Nanobody side chains against a GFA family protein

The surface this nanobody covers is mostly β-strand, with hydrophobic side chains bordered by charged and polar ones. The target is a GFA family protein from Pseudomonadota. Every structure and outcome here is a model prediction, and experiments might show something different.

Target sequence: MRIAQCRCGAVSVQCAKEPVGVSVCHCLACQQRTGSVLAAQARFEEGSILISGQTNSYIRAADSGARVLYLFCPRCADTIAYVNEREPDLVAIPLGAFADPHFPAPTVSSYEHRAHSWVLVAGLGETIAPEGLKDDVAGT

Starting nanobody: EVQLVESGGGLVQAGGSLRLSCAASGSFSYIKNMGWYRQAPGKQRVVVASINAFGNTDYSNSVKGRFTISRDNAKNTVYLQMNSLKPEDTAVYYCWLRDFSQNDYWGQGTQVTVSS

Predicted starting complex, target first:
Amino acid sequence: MRIAQCRCGAVSVQCAKEPVGVSVCHCLACQQRTGSVLAAQARFEEGSILISGQTNSYIRAADSGARVLYLFCPRCADTIAYVNEREPDLVAIPLGAFADPHFPAPTVSSYEHRAHSWVLVAGLGETIAPEGLKDDVAGT
Amino acid sequence: EVQLVESGGGLVQAGGSLRLSCAASGSFSYIKNMGWYRQAPGKQRVVVASINAFGNTDYSNSVKGRFTISRDNAKNTVYLQMNSLKPEDTAVYYCWLRDFSQNDYWGQGTQVTVSS
């Protein structure tokens, strides 16, 4: 079982299963949202998590038409969870909310053409595509 | 510790309108879905309308075009605007919610009676 919480501890998430995916995203919206150079998150089946504590919400509509629901702590403002409308059975938890440097590493990187040139995520992209022409991020 | 407080039921003539509301309070995780079910005498409780956290709605065929569900996430409150009421809408209406921890909660019900 894995436990995430906001910085002040008022909101927590218990995760009964391993994440179904761990990813980083370099898109500019994720950079703005995090106030950092990328977003890193773990996705879980919604039935495998228990969110405790009171949250506020914010819904962002992307140009693509997808909406994302963000849940955040009203006391310390930390984002604790978010749900993409197109994946309603999955809940994403910011990787940093686990406060665990041994948390499983990302296996997917998105929007690398938006990455800062000095940011490297170790272990990604070591798989050589059979044709070599598919080294660009595919959005998977 | 989770309390659902329904209001707005009552007696109304056919063709009339009522607005139901249901406020949730207590200890629960963020509300994923809210909705209304109804139970006519001698029948099973059936869904009337539901609304998810994004505001997407679903209605039973018998109420489409006449009823409108809405929610206020800041107040943890769901509403059902019932227009063009018919005698067959007479039932006990139950507020329902489901949180992200997959718990279901039910109100005690409010009577709606539509006279012909």
């Amino acid at each position: 079982m894995r436990i995430a919480q906001c910085r002040c501890g008022a909101v927590s998430v218990q995760c009964a299963k391993e994440p179904v995916g761990v990813s980083v995203c370099h898109c500019l919206a994720c950079q703005q949202r995090t106030g950092s150079v990328l977003a890193a998150q773990a996705r879980f089946e919604e039935g495998s998590i228990l969110i405790s504590g009171q949250t506020n919400s914010y819904i962002r509509a992307a140009d693509s038409g997808a909406r994302v629901l963000y849940l955040f702590c009203p006391r310390c403002a930390d984002t604790i969870a978010y749900v993409n409308e197109r994946e309603p059975d999955l809940v994403a938890i910011p990787l940093g909310a686990f406060a665990d440097p041994h948390f499983p590493a990302p296996t997917v990187s998105s929007y690398e053409h938006r990455a800062h040139s000095w940011v490297l995520v170790a272990g990604l992209g070591e798989t050589i595509a059979p044709e070599g022409l598919k080294d660009d991020v595919a959005g998977t | 510790e989770v309390q659902l407080v329904e209001s707005g039921g009552g007696l109304v003539q056919a063709g009339g309108s009522l607005r139901l509301s249901c406020a949730a309070s207590g200890s629960f995780s963020y509300i994923k879905n809210m909705g209304w079910y109804r139970q006519a005498p001698g029948k099973q409780r059936v869904v009337v309308a539901s609304i998810n956290a994004f505001g997407n709605t679903d209605y039973s065929n018998s109420v489409k075009g006449r009823f409108t569900i809405s929610r206020d996430n800041a107040k943890n409150t769901v509403y059902l605007q019932m227009n063009s009421l018919k005698p067959e809408d007479t039932a006990v209406y139950y507020c329902w919610l489901r949180d992200f921890s997959q718990n279901d909660y039910w109100g005690q019900g409010t009577q709606v009676t539509v006279s012909s």

Numbering is sequential along each chain, not by an antibody scheme. Swapped residues belong to the binder, and the partners they touch belong to the target. Each variant is compared with the parent sequence, the best design so far.

We begin in CDR1 with Ser29→Arg + Tyr30→Lys. Ser29 rests against Ile51, while Tyr30 hydrogen-bonds to Ser57 and covers Leu69 and Leu71. The pair seems, in the model, to hurt binding badly, and the variant cannot be placed reliably. Positive charges may suit these hydrophobic partners poorly, though neither swap can be singled out.

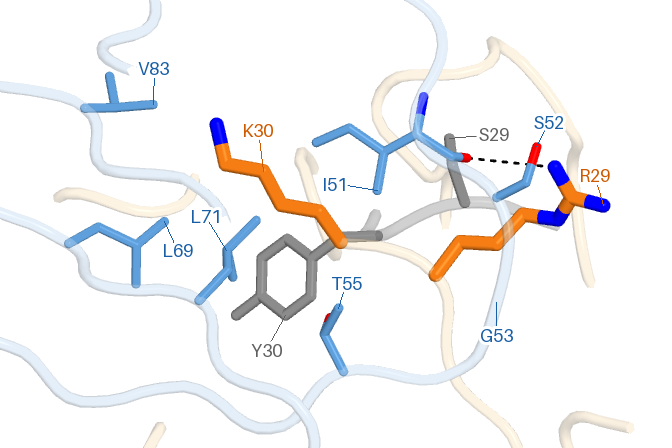
Ser29→Arg + Tyr30→Lys, with old side chains gray, new ones orange, and target residues including Ile51, Leu69 and Leu71 blue. Dashes in these pictures mark polar contacts in a single prediction; the text goes by what most predictions agree on, which may be fewer bonds.

Phe54→Glu replaces a CDR2 ring that lies against Arg67, Val68, Leu69, Val83 and Glu85, with a backbone hydrogen bond to Arg67. Introducing it is predicted to lower binding sharply, and no dependable pose emerges. Glutamate probably gives up hydrophobic contact while bringing negative charge near Glu85.

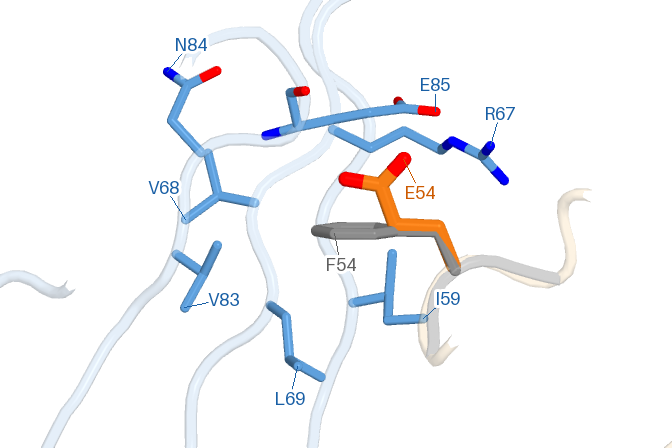
Phe54→Glu laid onto the parent's pose, near target Arg67, Leu69, Val83 and Glu85.

Ser101→Met changes a CDR3 residue that only grazes Ile49, Leu50 and Ile51. After this swap, the computed affinity is lower. The pose is uncertain, and the contacts do not explain why.

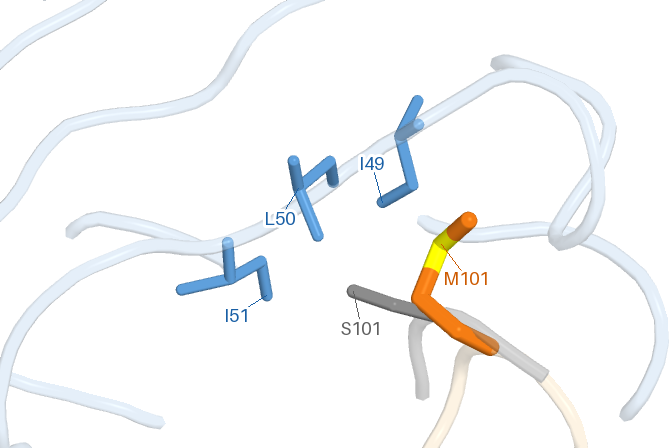
Ser101→Met beside target Ile49, Leu50 and Ile51.

Tyr30→Gln removes the ring that spans Ser57, Leu69 and Leu71. It yields a predicted binder about equivalent to the parent sequence, which stays. Glutamine keeps the Ser57 hydrogen bond and touches Leu71 but not Leu69. Binder Ser29 also loses Ile51, and binder Phe100 loses Val83. Retaining a polar tip may be what makes the swap tolerable.

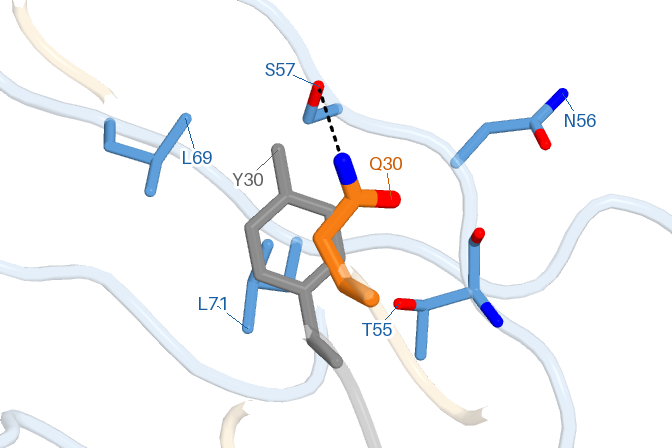
Tyr30→Gln near target Ser57, Leu69 and Leu71.

Ser29→Phe puts a ring where a small side chain meets Ile51. The model suggests that it hurts binding, and gives no trustworthy pose. There may be too little room here.

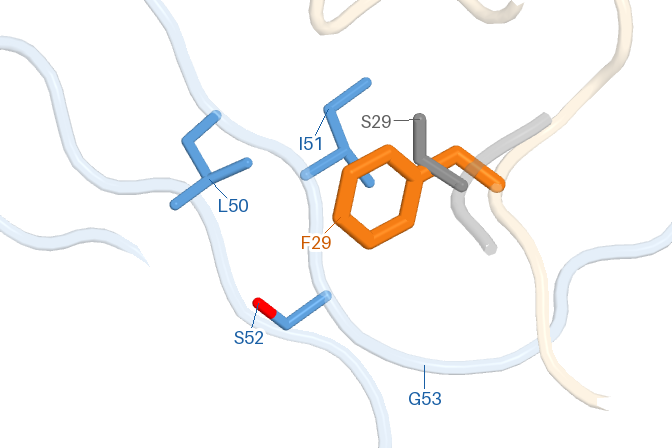
Ser29→Phe beside target Leu50, Ile51, Ser52 and Gly53.

Ser29→Met offers the same Ile51 contact a flexible hydrophobic chain. Introducing it is expected to lower binding, again with placement in doubt. Flexibility apparently does not make up for added size or the missing hydroxyl.

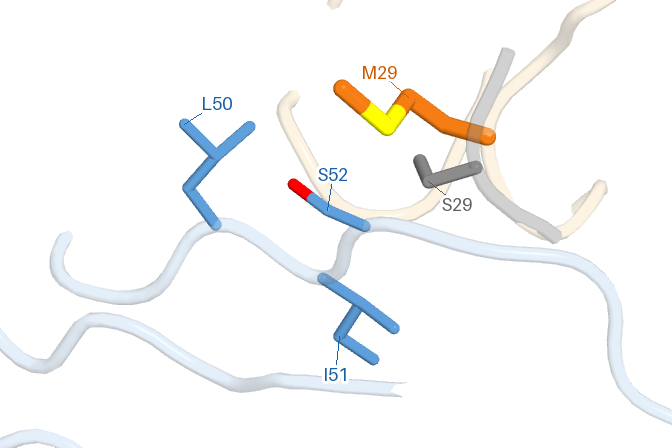
Ser29→Met beside target Leu50, Ile51 and Ser52.

Ala53→Pro + Gln102→Lys alters two lightly engaged residues: Ala53 in CDR2 brushes Ile59 and Leu69, and Gln102 in CDR3 brushes Glu46 and Gly47. After these swaps, the predicted affinity is higher, and both enter the parent sequence. Pro53 settles against Leu69, and Lys102 against Glu46. Elsewhere on the binder, Lys32 and Ser101 gain hydrogen bonds to the backbones of Pro88 and Ile49, respectively. Phe100 trades Leu69 for Val91, and Tyr30 loses its Ser57 bond. Proline may steady its loop while lysine complements an acidic neighbor, but their contributions cannot be separated.

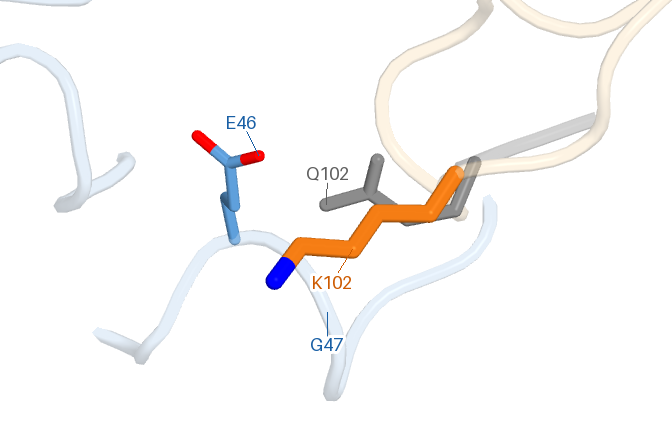
Gln102→Lys beside target Glu46 and Gly47.

Ser29→Arg now comes alone, replacing a serine that touches Ile51 and hydrogen-bonds to its backbone. It yields a looser predicted binder with no settled pose. As with phenylalanine and methionine, a larger residue probably cannot reproduce serine's close approach.

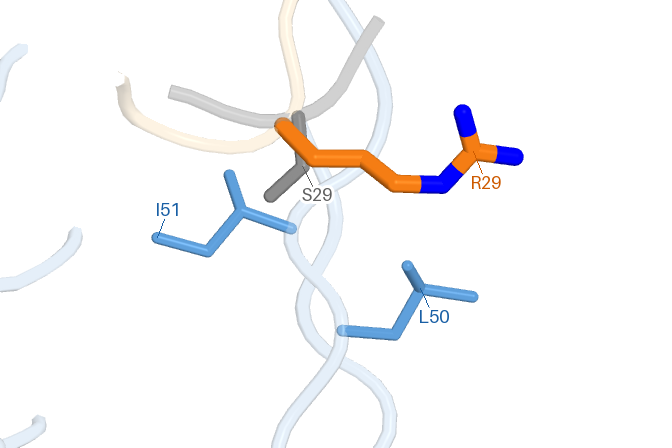
Ser29→Arg beside target Leu50 and Ile51.

Tyr30→Phe + Phe100→Thr changes two rings, the first lying on Leu69 and Leu71, the second on Val83 and Val91. The pair seems to hurt modelled binding and leaves the pose unresolved. The lost hydroxyl, the smaller hydrophobic surface or both could be responsible.

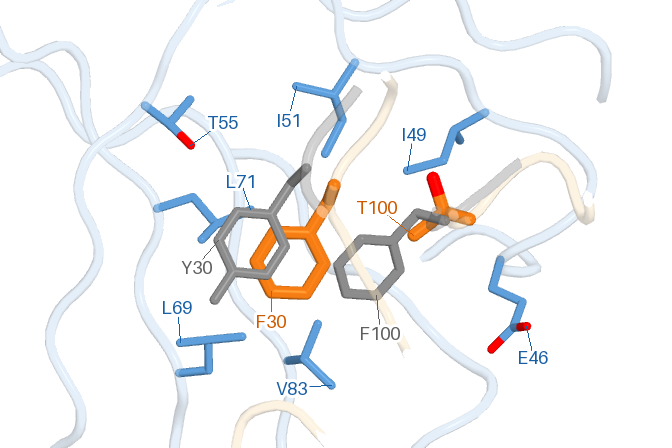
Tyr30→Phe + Phe100→Thr laid onto the parent's pose, near target Ile51, Leu69, Leu71 and Val83.

Lys32→Asn replaces a CDR1 residue that forms a salt bridge with Glu46 and a hydrogen bond to the Pro88 backbone. Introducing it is predicted to lower binding greatly, without a credible pose. Asparagine is neutral and probably too short to span these partners.

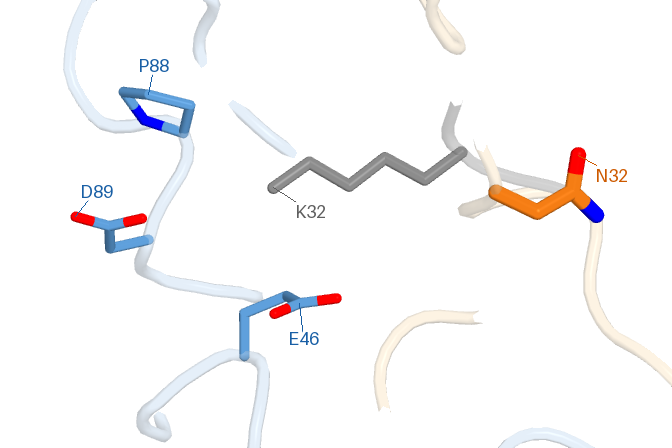
Lys32→Asn near target Glu46, Pro88 and Asp89.

Gly26→Asp + Phe54→Tyr changes a CDR1 glycine that skims Gln54, together with the ring lying among Arg67, Val68, Leu69, Val83 and Glu85. After these swaps, the computed affinity is much lower and the placement unclear. The added hydroxyl may fit poorly, or the loop may need glycine's flexibility.

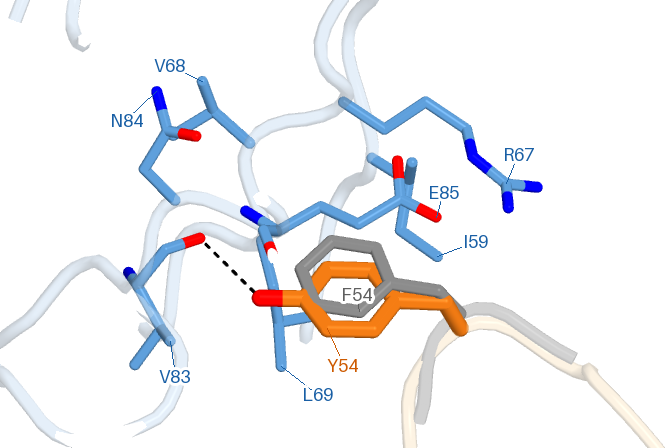
Phe54→Tyr among target Arg67, Val68, Leu69, Val83 and Glu85.

Lys32→Tyr + Ser101→Met replaces the lysine bonded to Glu46 and Pro88 and the serine bonded to the Ile49 backbone. The pair yields a tighter predicted binder and is carried forward. Tyr32 meets Leu69, and Met101 lies along Leu50, Ile51 and Ser52. Binder Phe100 leaves Val83 for Glu46 and Ile51, forming a backbone-to-backbone hydrogen bond with the latter. Binder Asn56 loses its hydrogen bonds to Arg67 and Glu85.

Added hydrophobic contact and backbone pairing plausibly outweigh the lost polar bonds. Tyrosine has reach that asparagine lacks, so position 32 may need size more than charge. Methionine alone was unfavorable in the starting design, so its fit may depend on Tyr32 or the earlier swaps.

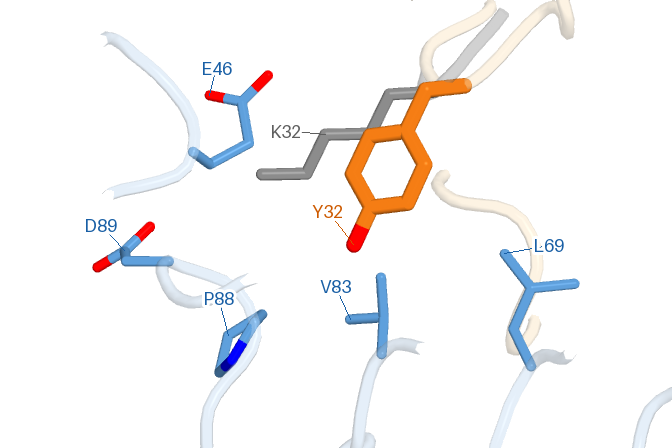
Lys32→Tyr near target Glu46, Leu69, Val83 and Pro88.

Tyr32→Met + Phe100→Lys removes the ring on Leu69 and the ring against Glu46, Ile51 and Leu71, at the residue paired with the Ile51 backbone. The model suggests severe harm to binding and cannot place the variant securely. Flexible chains may fill this area less well, and lysine brings charge to a largely hydrophobic spot.

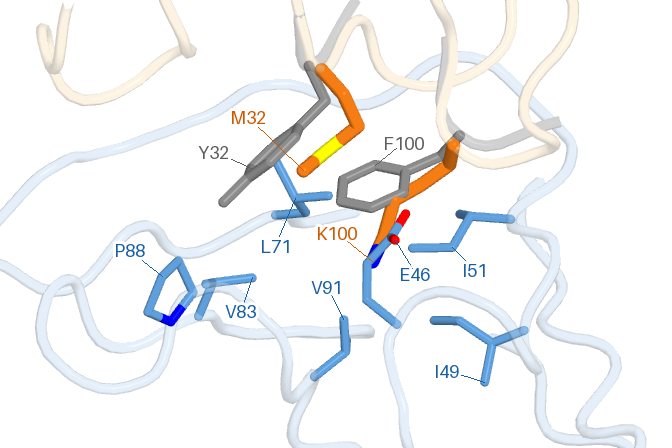
Tyr32→Met + Phe100→Lys laid onto the parent's pose, near target Glu46, Ile51, Leu71 and Val83.

Ser29→Leu + Phe54→Gln replaces the serine bonded to the Ile51 backbone and the ring between Arg67 and Glu85. Introducing both is expected to lower binding steeply, with no reliable pose. Each position has already resisted single swaps, so either could account for this.

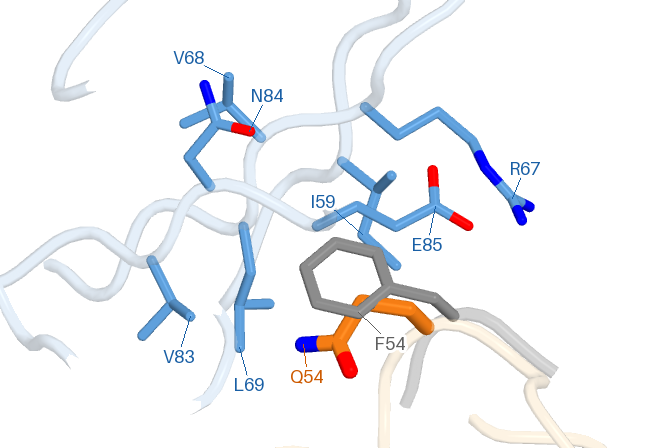
Phe54→Gln laid onto the parent's pose, near target Arg67, Leu69, Val83 and Glu85.

Tyr30→Phe removes only the hydroxyl from a residue touching Ser57, Leu69 and Leu71. After this swap, the predicted affinity is far lower and the pose doubtful. Together with the glutamine result, this suggests that a polar tip matters. Yet Tyr30 makes no hydrogen bond to the target in this parent, so the contacts leave the size of the drop unexplained.

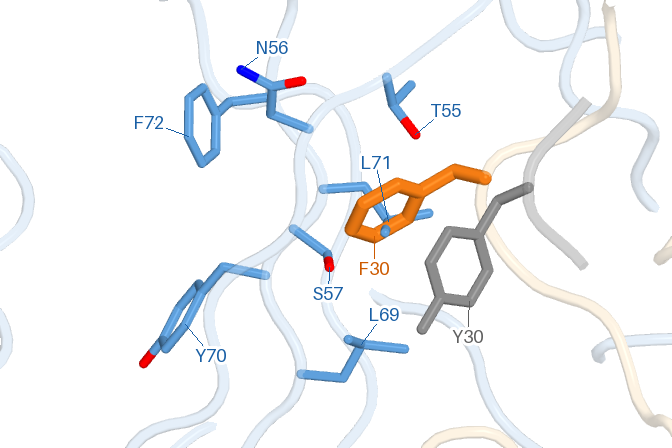
Tyr30→Phe laid onto the parent's pose, near target Ser57, Leu69 and Leu71.

Phe54→Asp + Phe100→Val replaces the ring over Leu69 and Val83 and the ring over Ile51 and Leu71. The pair yields a much looser predicted binder whose position is uncertain. Both residues shrink, probably uncovering hydrophobic surface, and aspartate may repel Glu85.

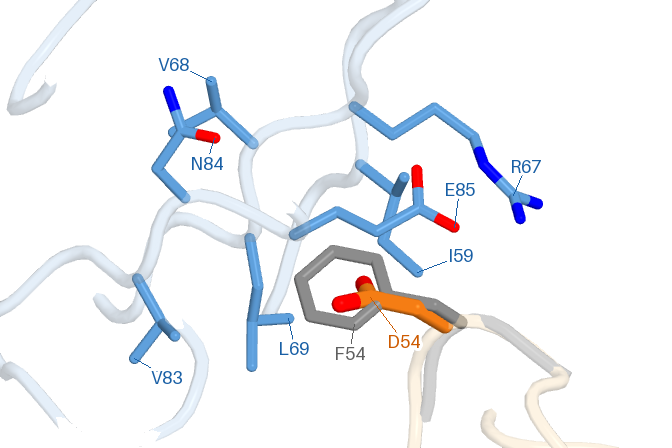
Phe54→Asp laid onto the parent's pose, near target Arg67, Leu69, Val83 and Glu85.

Asn56→Gln lengthens a CDR2 side chain that now only just reaches Glu85. It seems to help binding in the model and is kept. Gln56 hydrogen-bonds to the Glu85 backbone, and binder Lys102 gains contact with Gly47. The extra methylene probably brings the amide within bonding distance.

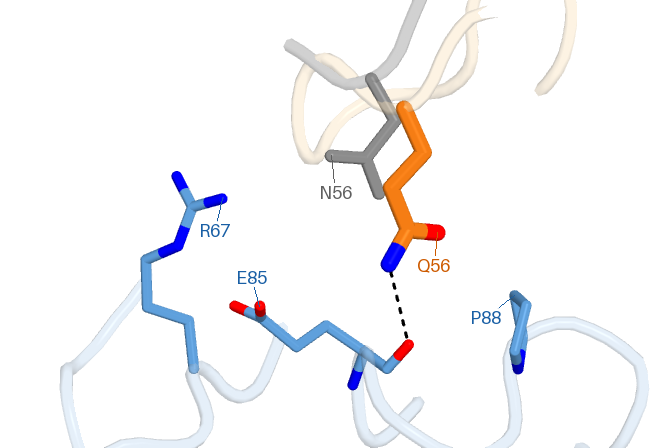
Asn56→Gln near target Arg67, Glu85 and Pro88.

The best design overall carries Lys32→Tyr + Ala53→Pro + Asn56→Gln + Ser101→Met + Gln102→Lys. It is predicted to bind far better than the starting nanobody, with a confidently modelled interface.

Final nanobody: EVQLVESGGGLVQAGGSLRLSCAASGSFSYIYNMGWYRQAPGKQRVVVASINPFGQTDYSNSVKGRFTISRDNAKNTVYLQMNSLKPEDTAVYYCWLRDFMKNDYWGQGTQVTVSS

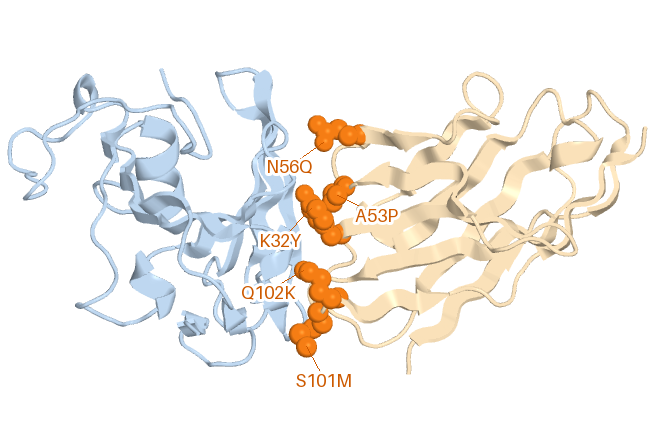
The final complex, with the target pale blue, the binder pale orange and side chains that differ from the start as orange spheres.

The predictions favor aromatic cover for the target's hydrophobic strands. Binder Phe54 lies over Val68, Leu69 and Val83, and Phe100 over Ile51, Leu71 and Val91, each also making a backbone hydrogen bond. Tyr32 reaches Glu46, Leu69 and Val83 and bonds to the Pro88 backbone. Pro53 and Met101 extend the cover, though both were gained only in paired swaps.

Around this patch, the predictions favor polar groups of suitable length: a small serine at 29 for the Ile51 backbone, a polar-tipped residue such as tyrosine at 30, and glutamine at 56 for the Glu85 backbone. Lys102 forms a salt bridge with Glu46 and bonds to the Glu46 and Ile49 backbones. The changes to avoid, on these predictions, are bulk at 29, phenylalanine at 30, a short side chain at 32, and replacement of the phenylalanine at 54 or 100, although the evidence at 100 comes only from pairs.